# Nanobody design against an SCP2 domain-containing protein from Chloroflexota

Target sequence: MSFFSSSQQFYATARALFDQVQAEYPQAAEDVRKAKLLIRFNCTDPDAIIMINGRKKPASVTYGENRIRPEVDVDLTTDTLHYILLGELRLAKALKTKELKVHGPMRKVLAVTELFHQCQAIYPRILREQGLIL

Starting nanobody (numbered sequentially along the chain): QVQLVETGGGLVQAGGSLRLSCAASGNIDDDYLMGWYRQAPGKQRELVAAIFLPDYIDYADSVQGRFTISRDNAKNAVYLQMNSLTPEDTAVYFCNAKLLGRSRGDGEYDYWGQGTQVTVSS

Folding the sequences together gives this model.
Amino acid sequence: MSFFSSSQQFYATARALFDQVQAEYPQAAEDVRKAKLLIRFNCTDPDAIIMINGRKKPASVTYGENRIRPEVDVDLTTDTLHYILLGELRLAKALKTKELKVHGPMRKVLAVTELFHQCQAIYPRILREQGLIL
Amino acid sequence: QVQLVETGGGLVQAGGSLRLSCAASGNIDDDYLMGWYRQAPGKQRELVAAIFLPDYIDYADSVQGRFTISRDNAKNAVYLQMNSLTPEDTAVYFCNAKLLGRSRGDGEYDYWGQGTQVTVSS
Repeated sequence: MSFFSSSQQFYATARALFDQVQAEYPQAAEDVRKAKLLIRFNCTDPDAIIMINGRKKPASVTYGENRIRPEVDVDLTTDTLHYILLGELRLAKALKTKELKVHGPMRKVLAVTELFHQCQAIYPRILREQGLIL
Repeated sequence: QVQLVETGGGLVQAGGSLRLSCAASGNIDDDYLMGWYRQAPGKQRELVAAIFLPDYIDYADSVQGRFTISRDNAKNAVYLQMNSLTPEDTAVYFCNAKLLGRSRGDGEYDYWGQGTQVTVSS
């Protein structure tokens, strides 16, 4: 059984997370914008697509299908993302086991390092606020 | 906490080679994205090469095929082999470690060395 029961629940959680990170740590989105990074997360179980678009000012996040071709394309389950954001699954392990697949230039991935850490810092609070954990 | 010290810079003739070394202290492991950056006078610092895992290595277009990044876990070190050097490679080269593979908590995640000068004469 996946942690998220529906795509709608996952999207609501992801939107709350990214909105809060932008509010508390706007430098994270600015790094993505300065790099002009287009990164897509293709999630399954449940199905979901998140696109972070650093070619807009401010950088934008879209939820669901879109037609923009990403520079960095990431494949994972929503459970894999969940445990990575909780710090319970290490990125290196997820890559070695193919639970996480990243396609695109590594140099562009560097632009998301601050965003990634701030998401990890805030994510447990978002889960509590959404009533998904105690 | 991580400290990074670069060595191996110097003066070299065009067409020559240099090997830069980055000695790390602290806990550098597979969770760190390691990189070499360079900054020429009057220019912005730019990525030269990055390594996370053996299958996750990238190079700037300008150095592809000439430079090789590698990592030696036993020596806690990262290297940049630079071949076929040209005057356009003249810069201060910096080693960088970014914690990426696990949560940093409240700690630092982004560490830089002091840099080593590479000068390529024509």

All structures and effects on binding described here were computed, not measured in experiments.

## Round 1: L53Q

L53Q in CDR2 ranked worse than the starting design, which remained the incumbent. Leu53 had lain against the target's helical residues Ala92, Leu95 and Lys96. Glutamine kept Leu95 and hydrogen-bonded to the Ala92 backbone but lost Lys96, suggesting that nonpolar coverage was worth more here than a hydrogen bond.

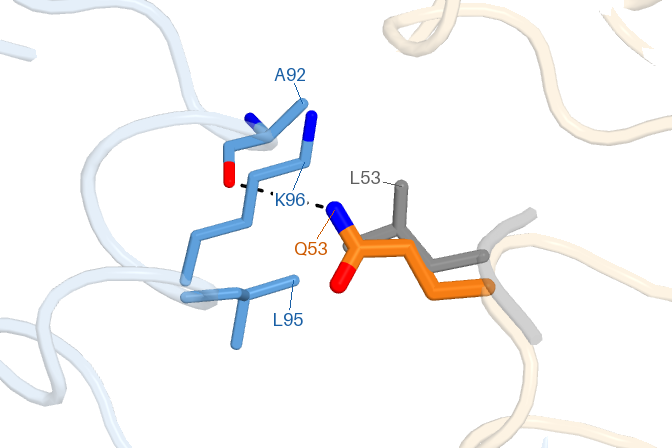
L53Q beside target Ala92, Leu95 and Lys96, with the old side chain gray, the new one orange and target residues blue. Each close-up shows one of several predicted models, with close polar atoms joined by dashes; the text goes by what most predictions agree on, which may be fewer bonds.

## Round 2: L100N

Predicted affinity decreased with L100N in CDR3, and it was dropped. The binder's Leu100 had touched the target's Leu91 and Phe116. Asparagine instead met Leu110 and hydrogen-bonded to Thr113, probably a poor exchange for those hydrophobic partners.

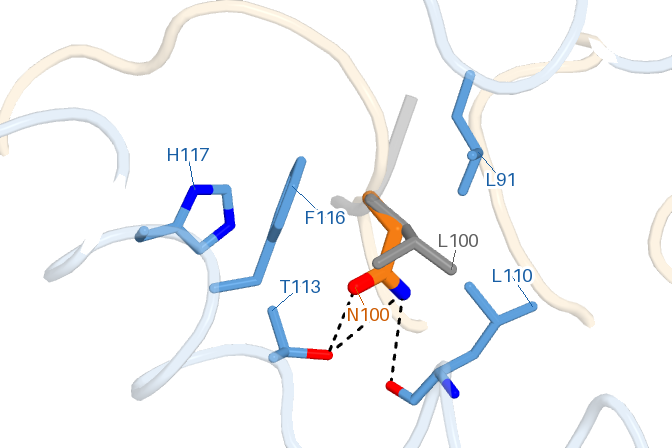
L100N with target Leu91, Leu110, Thr113 and Phe116.

## Round 3: L33F

L33F in CDR1 left predicted affinity about the same and was not kept. Phenylalanine touched the target's Met106 and Leu110 just as leucine had, so the larger ring found no new partner.

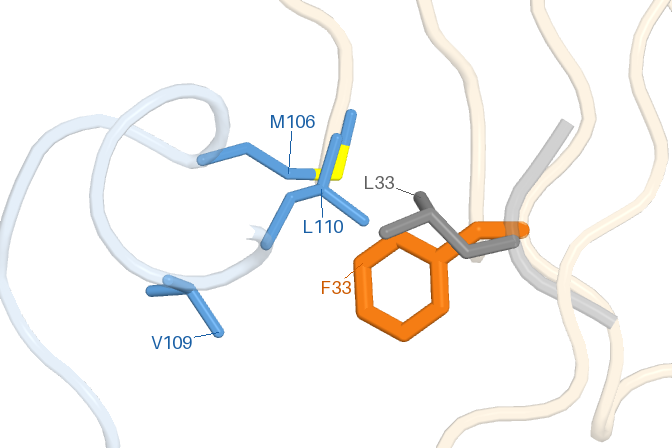
L33F near target Met106 and Leu110.

## Round 4: L100P

L100P ranked level with the incumbent and was set aside. Proline lost the target's Phe116 but, unlike asparagine, stayed nonpolar and held on to Leu91. A new salt bridge from binder Asp106 to target Arg90 may also have compensated.

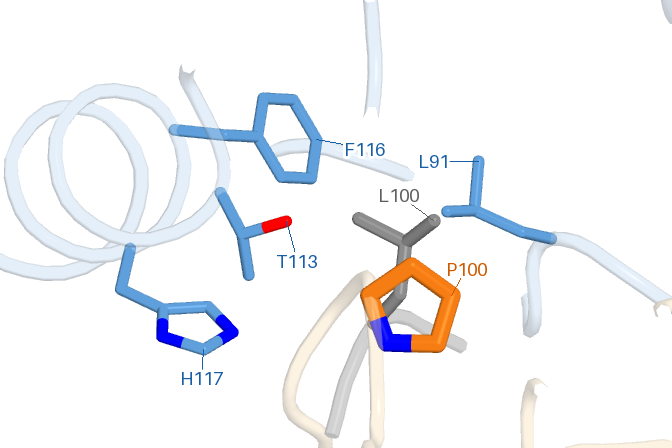
L100P with target Leu91, Thr113 and Phe116.

## Round 5: D30L+Y59N+S103G

D30L+Y59N+S103G brought a large predicted loss and was discarded. In CDR1, Leu30 could not replace the salt bridge from Asp30 to target Lys96. Asn59 in CDR2 gained a hydrogen bond from its backbone to target Arg107, while position 103 in CDR3 remained marginal. The broken salt bridge was a plausible cause, though no mutation was tested alone.

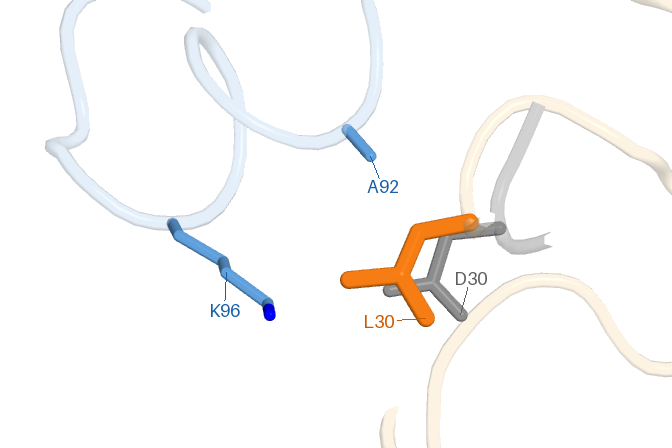
D30L near target Ala92 and Lys96.

## Round 6: L53N+L100W+S103N

L53N+L100W+S103N was predicted to weaken binding, so the incumbent stayed. Trp100 reached the target's Leu91, Met106, Val109 and Thr113 but not Phe116, and Asn103 hydrogen-bonded to Gln120. Asn53, however, only grazed Leu95, and binder Phe52 lost Leu91. As in round 1, a polar residue 53 may have been costly.

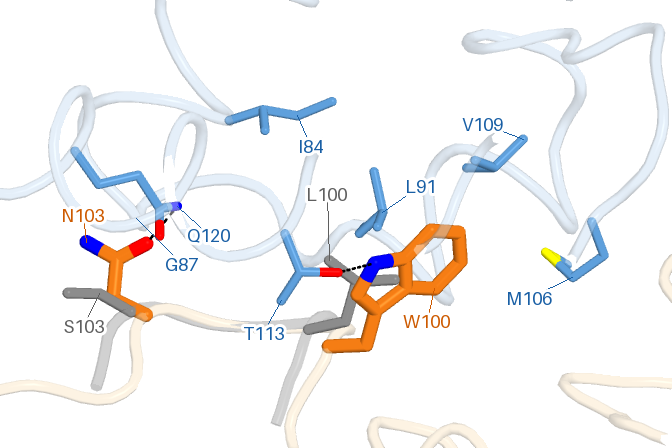
L100W and S103N among target Leu91, Met106, Val109, Thr113 and Gln120.

## Round 7: R102H

R102H in CDR3 made little predicted difference and was not adopted. Arg102 had sat near the target's like-charged Arg90. Histidine rested against Gly87 and Arg90, and its backbone hydrogen-bonded to Gln120, but these friendlier contacts yielded no evident benefit.

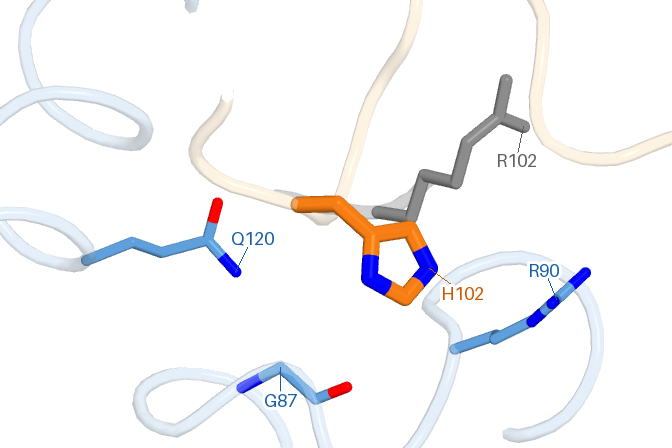
R102H with target Gly87, Arg90 and Gln120.

## Round 8: D30E+Y56F+Y109F

D30E+Y56F+Y109F ranked about the same, leaving the incumbent in place. Glu30 preserved the salt bridge to target Lys96, and Phe56 in CDR2 covered Leu95 and Met106 as tyrosine had. In CDR3, Phe109 gave up tyrosine's hydrogen bond to target Glu114 and its contact with His117. Those contacts were apparently dispensable, or offset by gains such as a salt bridge from binder Asp61 to target Arg107.

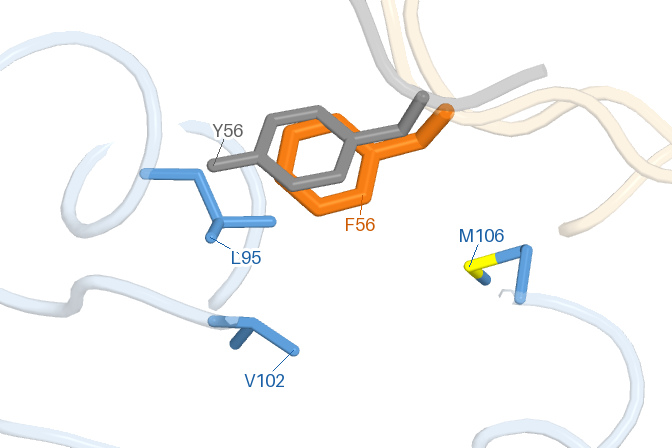
Y56F beside target Leu95, Val102 and Met106.

## Round 9: F52D+Y59K+G101W

Predicted affinity fell sharply with F52D+Y59K+G101W, which was rejected. In CDR2, Asp52 abandoned the target's Leu91, Ala92 and Leu95 for Met106, and Lys59 stayed peripheral. Trp101 in CDR3 lodged among the target's Ile84, Leu91, Leu100 and Phe116, but glycine's backbone hydrogen bond to Leu91 disappeared, as did the salt bridge from binder Asp30 to target Lys96. Either a charge beside a hydrophobic patch or tryptophan's bulk could have been responsible.

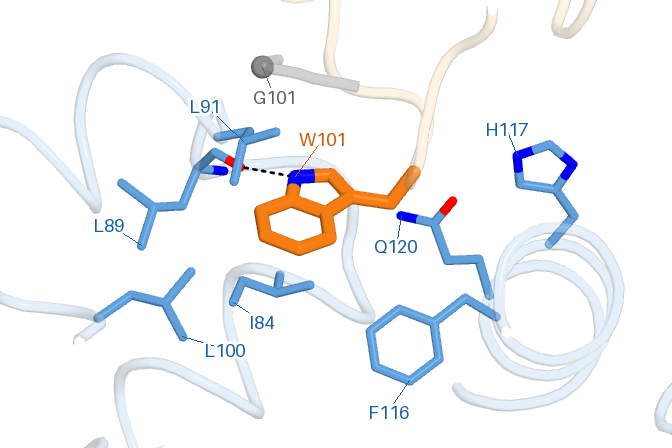
G101W near target Ile84, Leu89, Leu91, Leu100 and Phe116, with the old binder laid onto the new pose.

## Round 10: F52L+D58E+G101S

F52L+D58E+G101S was roughly neutral for predicted binding and was not kept. Leu52 merely brushed the target's Leu95. Glu58 in CDR2 retained aspartate's salt bridge to Arg107 and hydrogen bond to the Met106 backbone, while Ser101 touched Leu91 and hydrogen-bonded to Gln120. Gains there may have masked a cost at position 52.

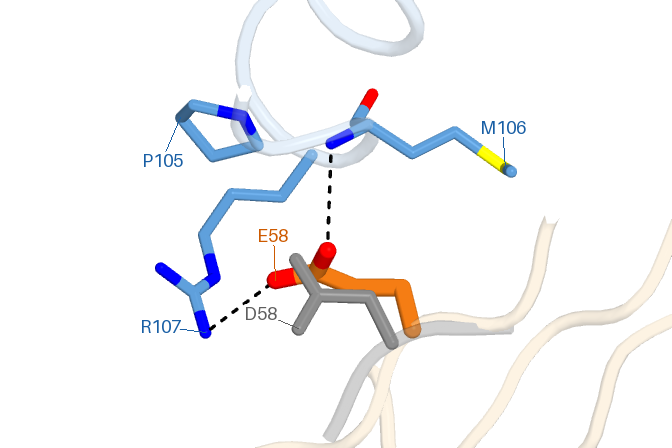
D58E beside target Pro105, Met106 and Arg107.

## Round 11: S103D

With S103D, the ranking hardly moved and the incumbent stood. Serine had only skimmed the target's Gly87 and Gln120, and aspartate found no lasting partner, consistent with a position at the rim of the interface.

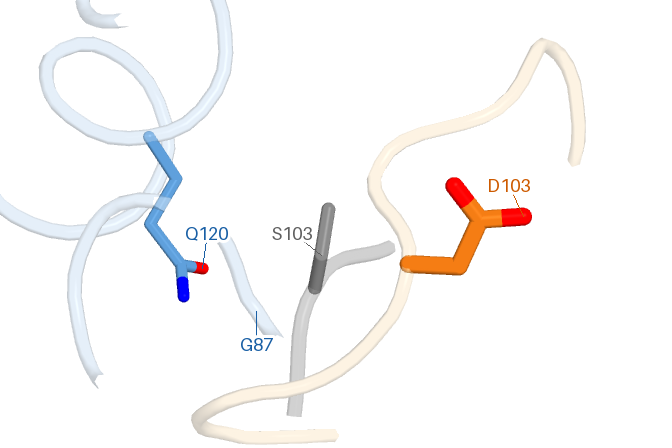
S103D with target Gly87 and Gln120.

## Round 12: R102Y

R102Y left predicted affinity essentially unchanged and was dropped. Tyrosine lay against the target's Arg90 and hydrogen-bonded to it. As with histidine, removing the neighboring positive charge did not help, suggesting that the repulsion had been mild.

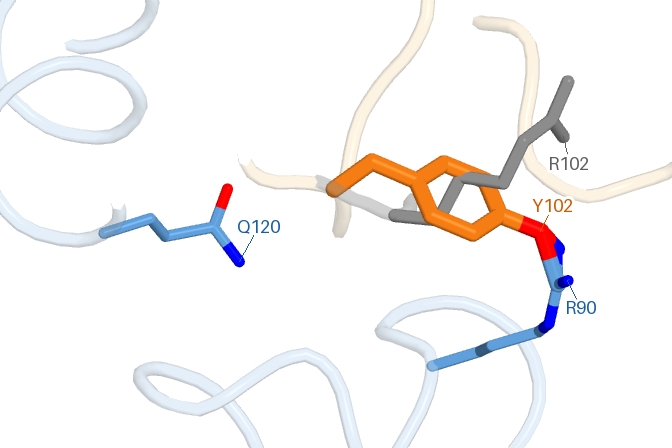
R102Y near target Arg90 and Gln120.

## Round 13: G101Q

G101Q was predicted to strengthen binding and became the new incumbent. Glycine had offered only a backbone hydrogen bond to the target's Leu91. Glutamine hydrogen-bonded to the backbones of Ile84, Leu89 and Leu91, bonded to Arg90 through its own backbone, and nestled against Arg90, Leu91 and Phe116. Its amide, which both donates and accepts hydrogen bonds, apparently had the reach to satisfy backbone groups in and around this target loop.

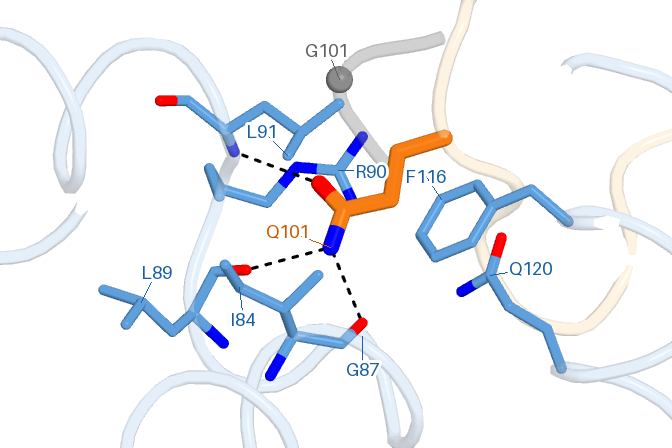
G101Q among target Ile84, Leu89, Arg90, Leu91 and Phe116.

## Round 14: F52W+D58H+Q101N

F52W+D58H+Q101N ranked far worse than the G101Q incumbent and was discarded. Trp52 kept phenylalanine's partners, but His58 lost the salt bridge to target Arg107 and the hydrogen bonds to the Met106 and Arg107 backbones. The shorter Asn101 traded glutamine's network for a bond to the target's Gly87 backbone. Both polar losses may have contributed.

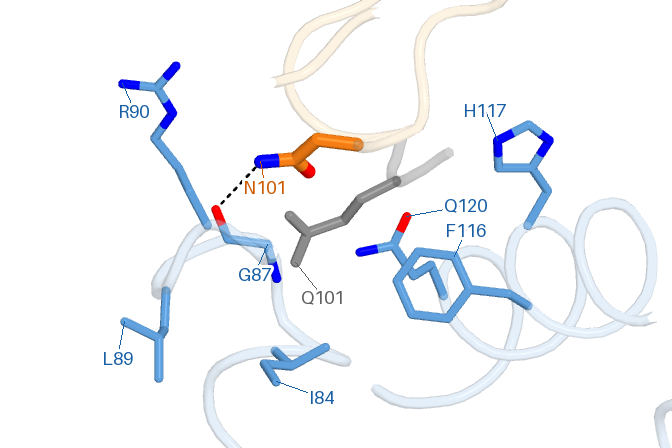
Q101N with target Ile84, Gly87, Leu89 and Arg90.

## Round 15: F52R

F52R alone caused a large predicted loss and was rejected. Arginine made only glancing contact with the target's Leu91 and Leu95, and both it and binder Leu53 lost Ala92. A flexible, charged side chain seemed ill suited to the hydrophobic surface that phenylalanine had covered.

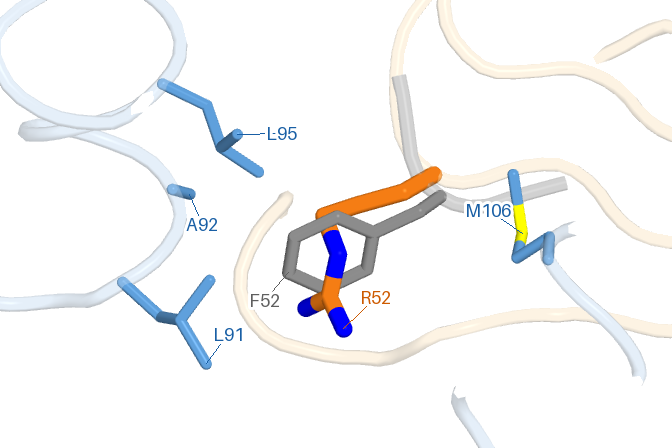
F52R near target Leu91, Ala92 and Leu95.

## Round 16: D58E+R102N+D106E

Predicted affinity increased with D58E+R102N+D106E, which joined G101Q in the new incumbent. Glu58 kept the salt bridge to target Arg107 and also lay against that residue. Asn102 retained arginine's contacts in the incumbent, with target His117 and Gln120, and added hydrogen bonds to the side chain and backbone of His117. Binder Leu100 gained contacts with target Thr113, Phe116 and Gln120, while position 106 in CDR3 stayed unengaged. A closer CDR3 fit may explain the gain, but no mutation was isolated.

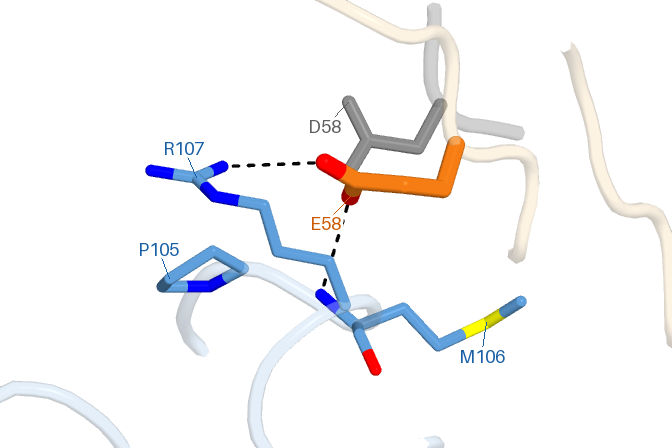
D58E with target Pro105, Met106 and Arg107.

## Round 17: Y109F

Y109F ranked on a par with the incumbent and was not adopted. Tyr109 now touched only the target's His117, and phenylalanine did the same, so the hydroxyl appeared unnecessary.

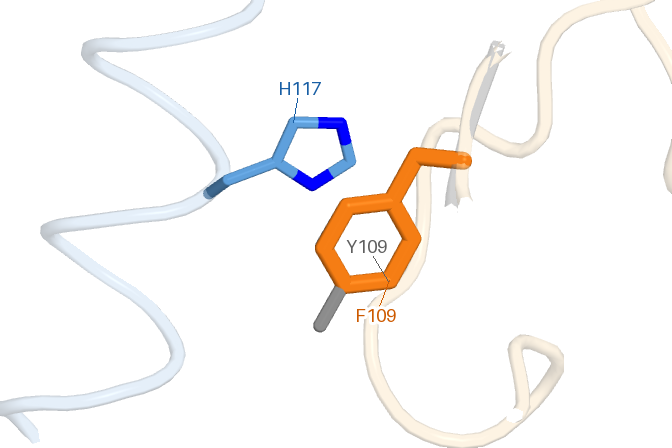
Y109F beside target His117.

## Final design

The best design, from round 16, carried D58E+G101Q+R102N+D106E. It ranked far better than the start, and its interface was predicted with confidence.

Final sequence: QVQLVETGGGLVQAGGSLRLSCAASGNIDDDYLMGWYRQAPGKQRELVAAIFLPDYIEYADSVQGRFTISRDNAKNAVYLQMNSLTPEDTAVYFCNAKLLQNSRGEGEYDYWGQGTQVTVSS

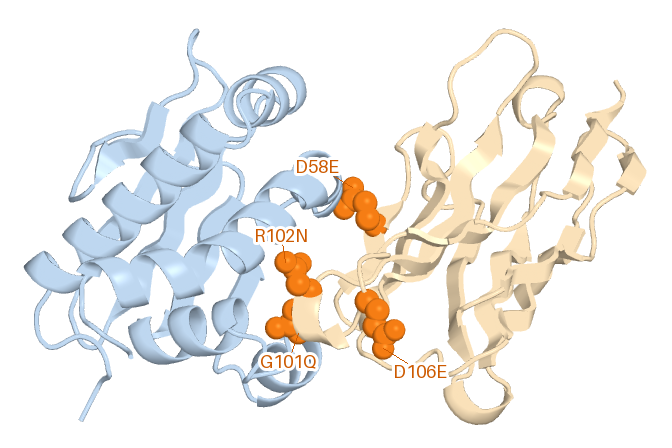
The final complex, with the target pale blue, the binder pale orange and side chains that differ from the start as orange spheres.

## What the target wants

The predictions favored hydrophobic side chains at binder positions 52 and 53, ideally phenylalanine and leucine, over the target's Leu91, Ala92 and Leu95. They also favored a nonpolar residue at binder position 100, against target Leu91. Glutamine at 101, bonding to the target backbone around Ile84 to Leu91, was the only mutation to give a predicted gain alone. Asparagine at 102, facing target His117 and Gln120, belonged to a favorable combination.

Acidic residues at binder positions 30 and 58 paired with target Lys96 and Arg107, and designs lacking either ranked far worse, although they carried other mutations too. Binder positions 33, 103 and 109 tolerated the single substitutions tried without improving. The predictions argued against a charge at 52, polar amides at 53 or 100, and probably shortening Gln101.